Student: The target is an AraC-family transcriptional regulator from Psychrobacter, possibly just one domain of it.

Target sequence: MQTLTALLFDDFETLDLFGPIEMFGCLPEHYRLQFASLNGGIIHSKHGVAMQTVAVSELAHQTDILLMVGGMVLASKSITDHFCRR

Starting nanobody, numbered sequentially: QVQLVETGGGLVQAGGSLRLSCAASGNTSNILETGWFRQAPGKQRELVAAILIGGSTFYADSVKGRFTISRDNTKGSVYLQMNSLKPEDTAVYYCAALSVESQRYAAEYWGRGTQVTVSS

In silico complex, binder last:
């Protein structure tokens, strides 16, 4: 059982979340899903879809897979190749 | 807001071991991932190992079984235990962290690096 954490940023692309979530959600014996944001609470997609999230600091489960949805990464390209692919 | 300082590098003979430490300070509560990268002269920087906020770890194939990444949650330090070192492990090793900075972006932070030299 692996835990996937989807980290949502303001105005995320709707399908950038739900495409991957549909895939992982079809394998519930292998993946547990949790949804996070910096401060928790409701995050809206670009098209107004509301998602309830928990603050990153208060996640109930360890993260095995991190999915970043939306947002910018301000950094060196080398670290982004490891895990920040979306 | 995050500063990273690497320690533990040095010269070691092949087959030897070193333990690298990465101390993080500043606003560290929203770090999602901390990792070790290395860059040998004339080569591109490559990921060696990483540890996610939840404790899951990842390793490059070239170091699996020899290197172990860990985190001391009380100090917030991340370590890389490097065993069975080979000359091809010679590189500058960098600590890097990915932190959520706002509801719109995350930022990467890098240490200055520490030299590891493995003699044959």

Tutor: All the structures and outcomes here are computed, with no experimental check.

Student: What happens with A97Y and E108D in CDR3?

Tutor: They give a predicted loss. Binder Ala97 has no steady contact, while Glu108 lies against the target's Val73 and Ala75 and shares a backbone hydrogen bond with Leu74. The candidate cannot be placed reliably, so crowding by tyrosine and the shorter reach of aspartate are only possible causes.

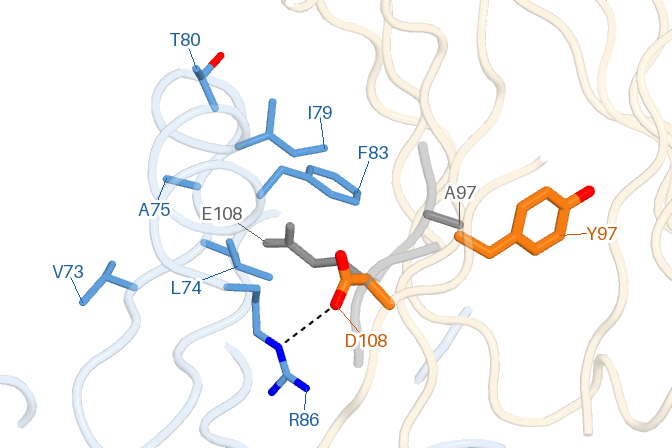
E108D and A97Y near target Val73, Leu74 and Ala75, with old side chains gray, new ones orange and target residues blue. These views use one predicted model apiece and draw its polar contacts as dashes; the discussion ignores those that don't recur across predictions.

Student: And L52Y and G54A in CDR2, with E108I?

Tutor: The modelled interface deteriorates. Beforehand, binder Leu52 rests on target Thr63 and Asp64, and the Gly54 backbone hydrogen-bonds to target Gln62. The candidate's position is uncertain, and the effects of the changes cannot be separated.

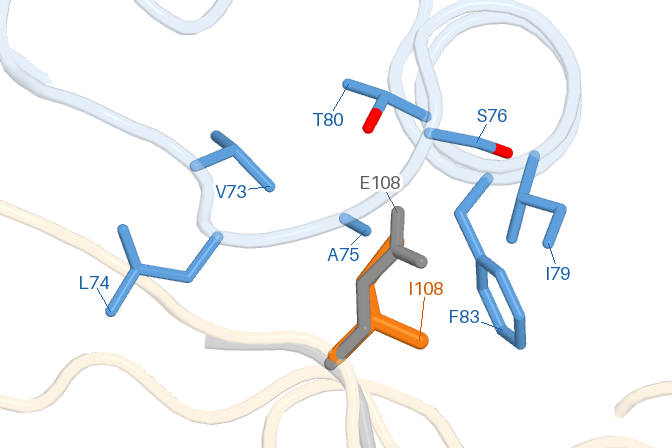
E108I with target Val73, Leu74, Ala75 and Ile79.

Student: How about F58D in CDR2 and E101R in CDR3?

Tutor: This pair is a predicted loss, with no dependable placement. Binder Phe58 only grazes target Asp64, and Glu101 grazes target Leu38. A new aspartate might repel Asp64, but that is conjecture.

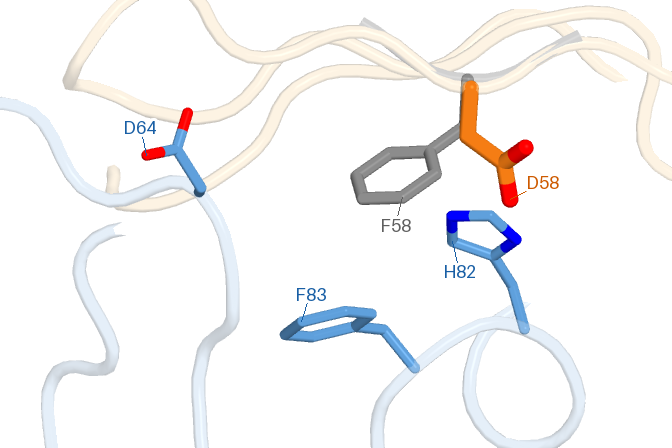
F58D, overlaid on the earlier pose, with target Asp64, His82 and Phe83.

Student: What do G54W in CDR2 and A107S in CDR3 do?

Tutor: The modelled interface improves. Binder Trp54 trades glycine's backbone bond to target Gln62 for packing against Val56, Gln62 and Thr63. Ala107 only brushed target Leu74, and Ser107 has no steady partner, so the broad indole ring is the likelier contributor, though it is not tested alone.

Elsewhere, binder Leu98 gains target Met68, while binder Asn30 leaves target Leu38, Leu32 leaves target Leu7, and Ser56 loses a hydrogen bond to target Asp64. Both changes carry forward into the best design so far.

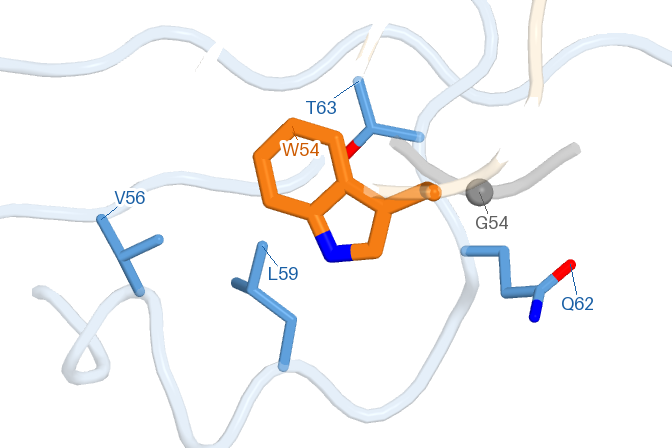
G54W with target Val56, Leu59, Gln62 and Thr63.

Student: What about E33W in CDR1 with Q103W?

Tutor: A large predicted loss follows. Binder Glu33 hardly reaches target Ile79, but Gln103 pairs backbones with target Asp10 and hydrogen-bonds to the Leu38 backbone. Tryptophan may fit that polar site poorly, although no trustworthy pose shows it.

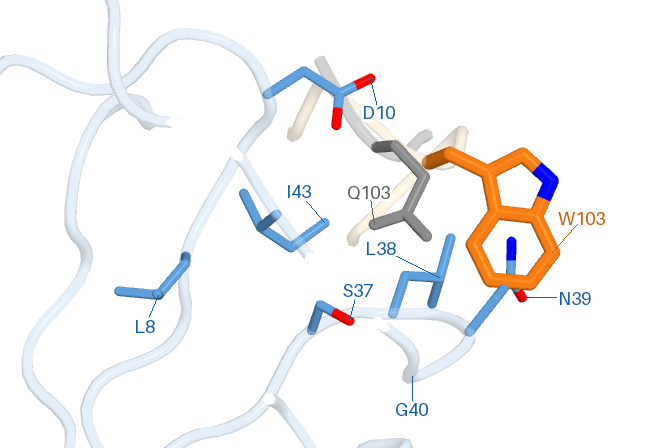
Q103W, overlaid on the earlier pose, with target Asp10, Ser37, Leu38 and Asn39.

Student: Suppose we take L32Y, S56L and Y105L, one in each CDR?

Tutor: The modelled interface deteriorates sharply, and the placement becomes unclear. Binder Leu32 had nestled against target Val56 and Leu66, Ser56 had hydrogen-bonded to the target's Asp64 backbone, and Tyr105 had skimmed target Phe9. Tyrosine may crowd the nonpolar site at 32, and leucine at 56 has no hydroxyl to offer.

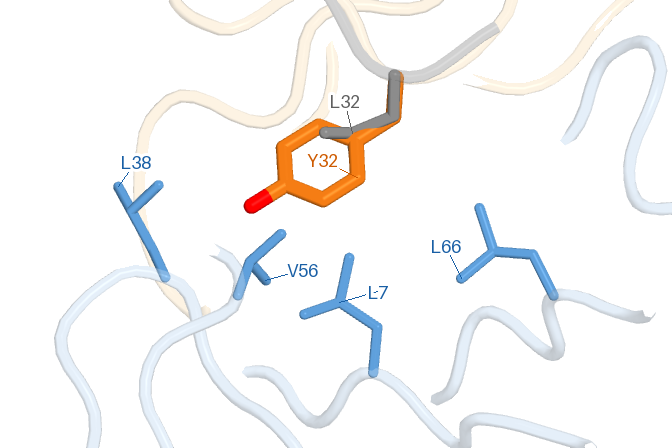
L32Y, overlaid on the earlier pose, with target Leu7, Val56 and Leu66.

Student: How do E33N and S107L fare?

Tutor: They bring a large predicted loss and no settled pose. Binder Glu33 has only its faint touch on target Ile79, and Ser107 has no steady partner, so the contacts do not explain it.

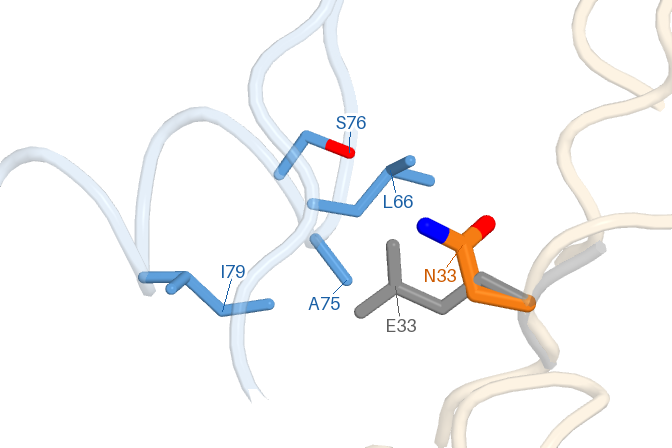
E33N, overlaid on the earlier pose, with target Leu66, Ser76 and Ile79.

Student: And F58Y with Y105V?

Tutor: Here the modelled interface deteriorates greatly. Binder Phe58 makes no lasting contact and Tyr105 just brushes target Phe9. With the candidate's placement unresolved, the cause stays open.

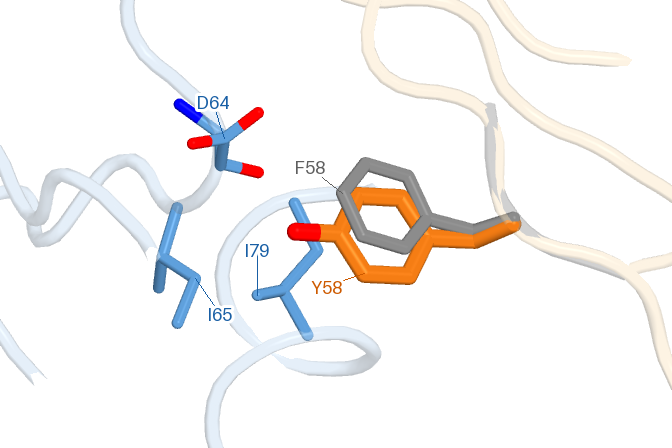
F58Y, overlaid on the earlier pose, with target Asp64, Ile65 and Ile79.

Student: What comes of F58K, S102Y and Q103N?

Tutor: The predicted loss is large, and no reliable arrangement emerges. Binder Phe58 is not engaged, and Ser102 lightly touches target Phe9 and Leu38. Asparagine keeps Gln103's amide on a shorter chain, perhaps too short for the target's Leu38 backbone, but the other changes could matter as much.

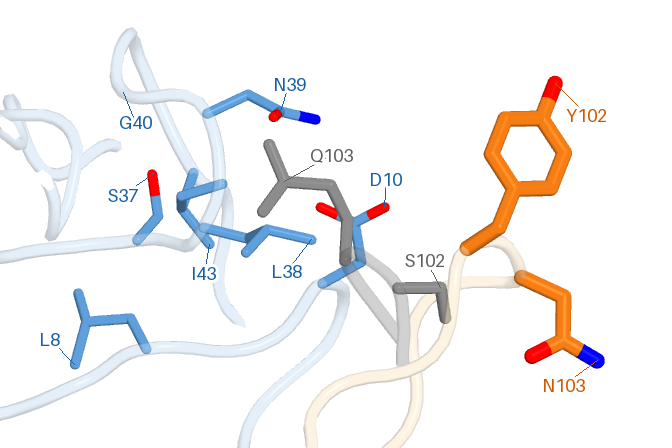
Q103N and S102Y, overlaid on the earlier pose, with target Asp10, Leu38 and Asn39.

Student: What about E33Q, Q103E and E108D?

Tutor: The modelled interface deteriorates severely, leaving the pose in doubt. Binder Glu33 and Glu108 have only glancing contacts, with target Ile79 and Val73 respectively. Glutamate at 103 lacks glutamine's hydrogen-bond donor and would put negative charge near target Asp10, a plausible penalty.

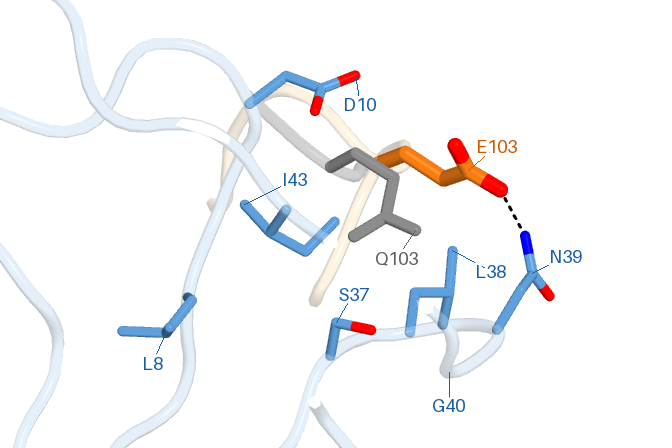
Q103E with target Asp10, Ser37, Leu38 and Asn39.

Student: How do L98M and V100P in CDR3 turn out?

Tutor: They yield a predicted gain. Binder Met98 sits against target Met68, as leucine did. Pro100 keeps valine's contacts with target Phe9 and Leu38 and adds Leu7. Binder Gln103 also gains hydrogen bonds to target Ser37 and the Asn39 backbone, and packs against Asn39.

Proline may hold the loop in a suitable shape while presenting a nonpolar ring, but the credit belongs to the pair. Both join the best design so far.

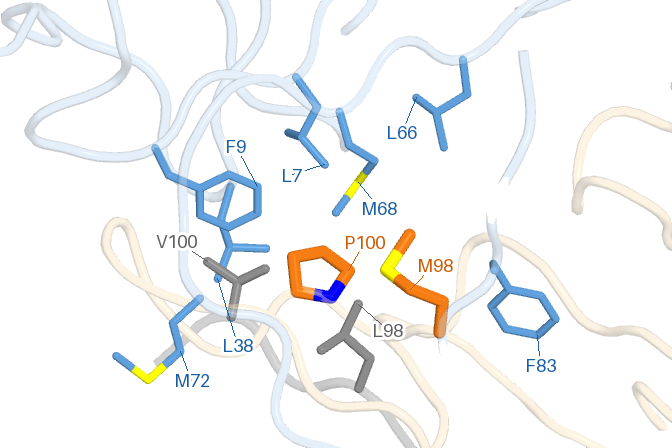
V100P and L98M with target Leu7, Phe9, Leu38 and Met68.

Student: And E101M with A106V, in the same loop?

Tutor: That is a large predicted loss. Binder Glu101 had scarcely met target Leu38, while Ala106 had rested on target Phe9 and paired its backbone with Met72 and Leu74. The candidate has no convincing placement, so either change, or their combination, could be responsible.

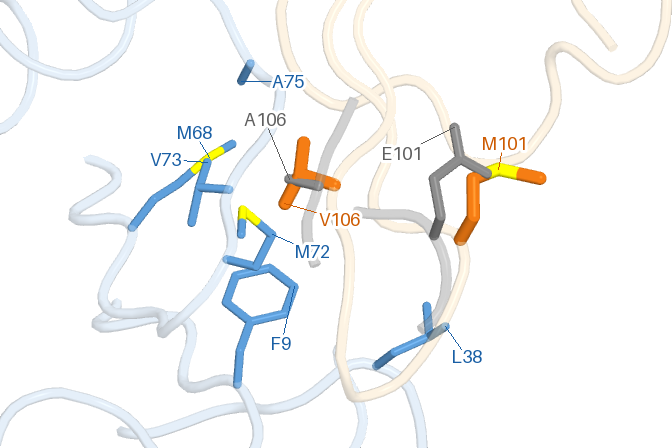
A106V and E101M with target Phe9, Leu38, Met72 and Val73.

Student: What happens with N30Q in CDR1 and L52E?

Tutor: The modelled interface deteriorates, and the nanobody adopts a different pose. Binder Asn30 had grazed target Leu38, whereas Gln30 contacts target Met68 and hydrogen-bonds to the Val69 backbone. Glu52 finds no steady partner, where leucine had covered target Thr63 and Leu66. A charge probably suits that largely nonpolar spot poorly.

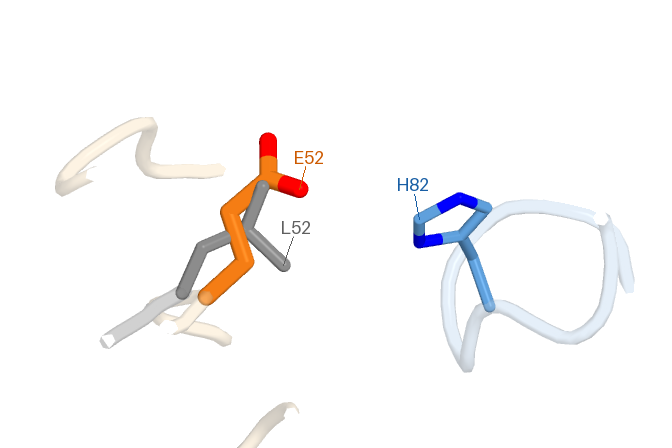
L52E near target His82, with the old binder overlaid on the new pose.

Student: What about G35F in CDR1, with A106V and E108Y?

Tutor: Together they make a predicted gain. Binder Val106 keeps alanine's contact with target Phe9 and its backbone bonds to Met72 and Leu74, and adds packing on Gly71 and Val73. Tyr108 lies on target Val73 and Ile79, where glutamate met Val73 and Ala75. Larger uncharged side chains seem to cover this hydrophobic stretch better.

Binder Phe35 has no steady contact, where glycine brushed target Phe83, and Pro100 loses target Leu7. Since A106V also appears in a losing candidate, its effect may depend on its companions. All three changes enter the best design so far.

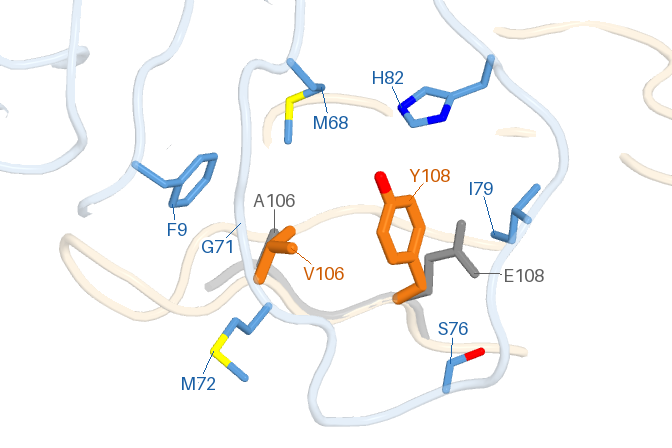
E108Y and A106V with target Phe9, Gly71, Met72 and Ile79.

Student: How do E33L, L52Y and F58Y compare?

Tutor: The modelled interface deteriorates markedly, with no secure pose. Of the original binder residues, only Leu52 has a steady partner, target Leu66. Tyrosine might be too bulky there, but it is never tried alone.

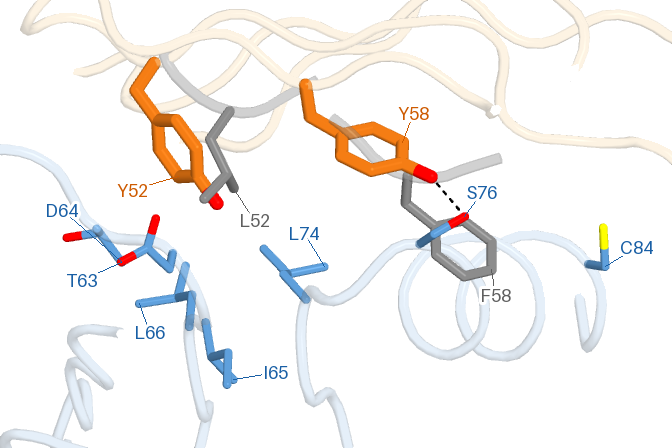
L52Y and F58Y with target Thr63, Asp64, Ile65 and Leu66.

Student: And R104Y with Y105W in CDR3?

Tutor: These cause a large predicted loss. Binder Arg104 had a salt bridge to target Asp11, packing on Asp10 and Met72, and a backbone bond to Met72. Tyr104 retains only the Asp10 packing. Trp105 merely skims target Phe9, where tyrosine lay on Met72 and Leu74.

Binder Pro100 also loses target Leu38, and Gln103 loses its bonds to target Ser37 and Asn39. Removing the positive charge and enlarging its neighbor appears to unseat much of the loop.

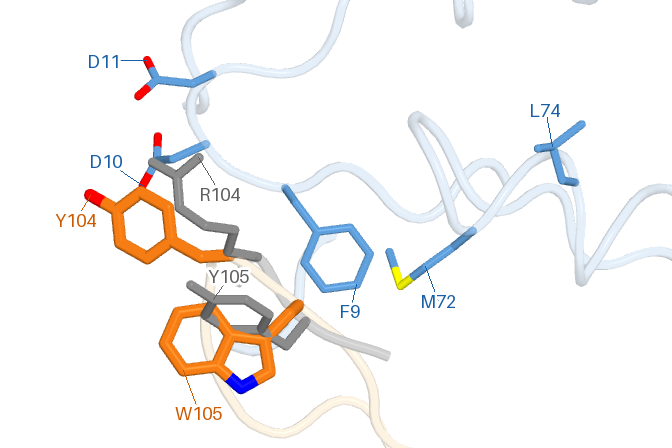
R104Y and Y105W with target Phe9, Asp10, Asp11, Met72 and Leu74.

Student: What do Q103H, Y105M and Y108L give?

Tutor: The modelled interface deteriorates steeply. Binder Gln103 had hydrogen-bonded to target Ser37 and the backbones of Asp10, Leu38, Asn39 and Gly40, while packing on Asn39 and Ile43. Histidine may not reproduce that network. The aromatic rings at 105 and 108, which covered target Met72, Leu74, Val73 and Ile79, also disappear. No reliable pose shows which matters most.

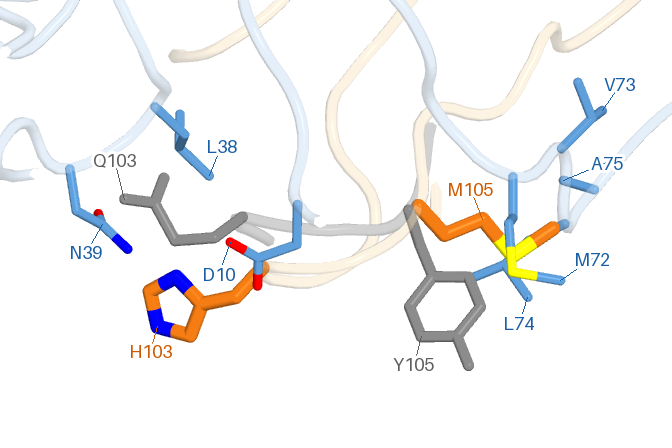
Q103H and Y105M, overlaid on the earlier pose, with target Asp10, Asn39, Met72 and Leu74.

Student: Which design is best overall?

Tutor: The one carrying G35F, G54W, L98M, V100P, A106V, A107S and E108Y. It is a large predicted gain over the start, and its interface is modelled with confidence.

Final sequence: QVQLVETGGGLVQAGGSLRLSCAASGNTSNILETFWFRQAPGKQRELVAAILIWGSTFYADSVKGRFTISRDNTKGSVYLQMNSLKPEDTAVYYCAAMSPESQRYVSYYWGRGTQVTVSS

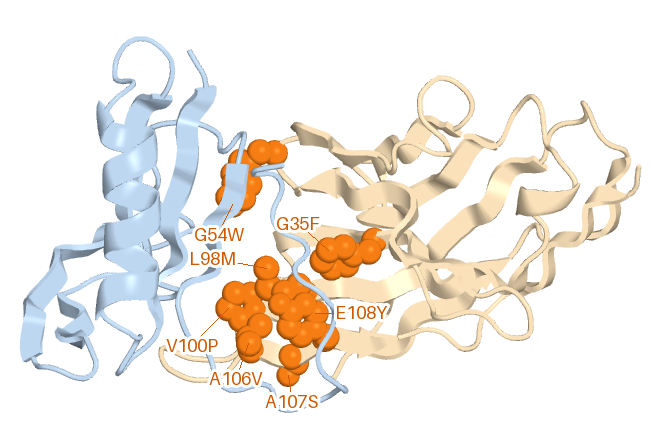
The final complex, with the target pale blue, the binder pale orange and the side chains that differ from the start as orange spheres.

Student: So what does this target want from a binder?

Tutor: The predictions favor a CDR3 that combines polar anchors with hydrophobic cover. Binder Gln103 offers a long, neutral amide to the target's Ser37 to Gly40 segment, and Arg104 a positive charge to target Asp11. The backbones of binder residues 103, 104 and 106 pair with target Asp10, Met72 and Leu74.

Around these, they favor nonpolar Met98, Pro100 and Val106 against target Met68, Leu38 and Phe9, and aromatic Tyr105 and Tyr108 along target Met72 to Ile79. Framework Phe37 and Trp110 also meet target Ile79. On the other flank, binder Leu32 and Leu52 cover target Leu66, the large Trp54 ring covers target Val56, Gln62 and Thr63, and the small, polar Ser56 bonds to the target's Asp64 backbone.

They disfavor replacing binder Gln103, Arg104 or Tyr105, and putting charge or bulk at 52. Every candidate altering binder 33, 58 or 101 is also a predicted loss, despite little contact at those positions. Because changes always come in groups, these preferences remain inferences.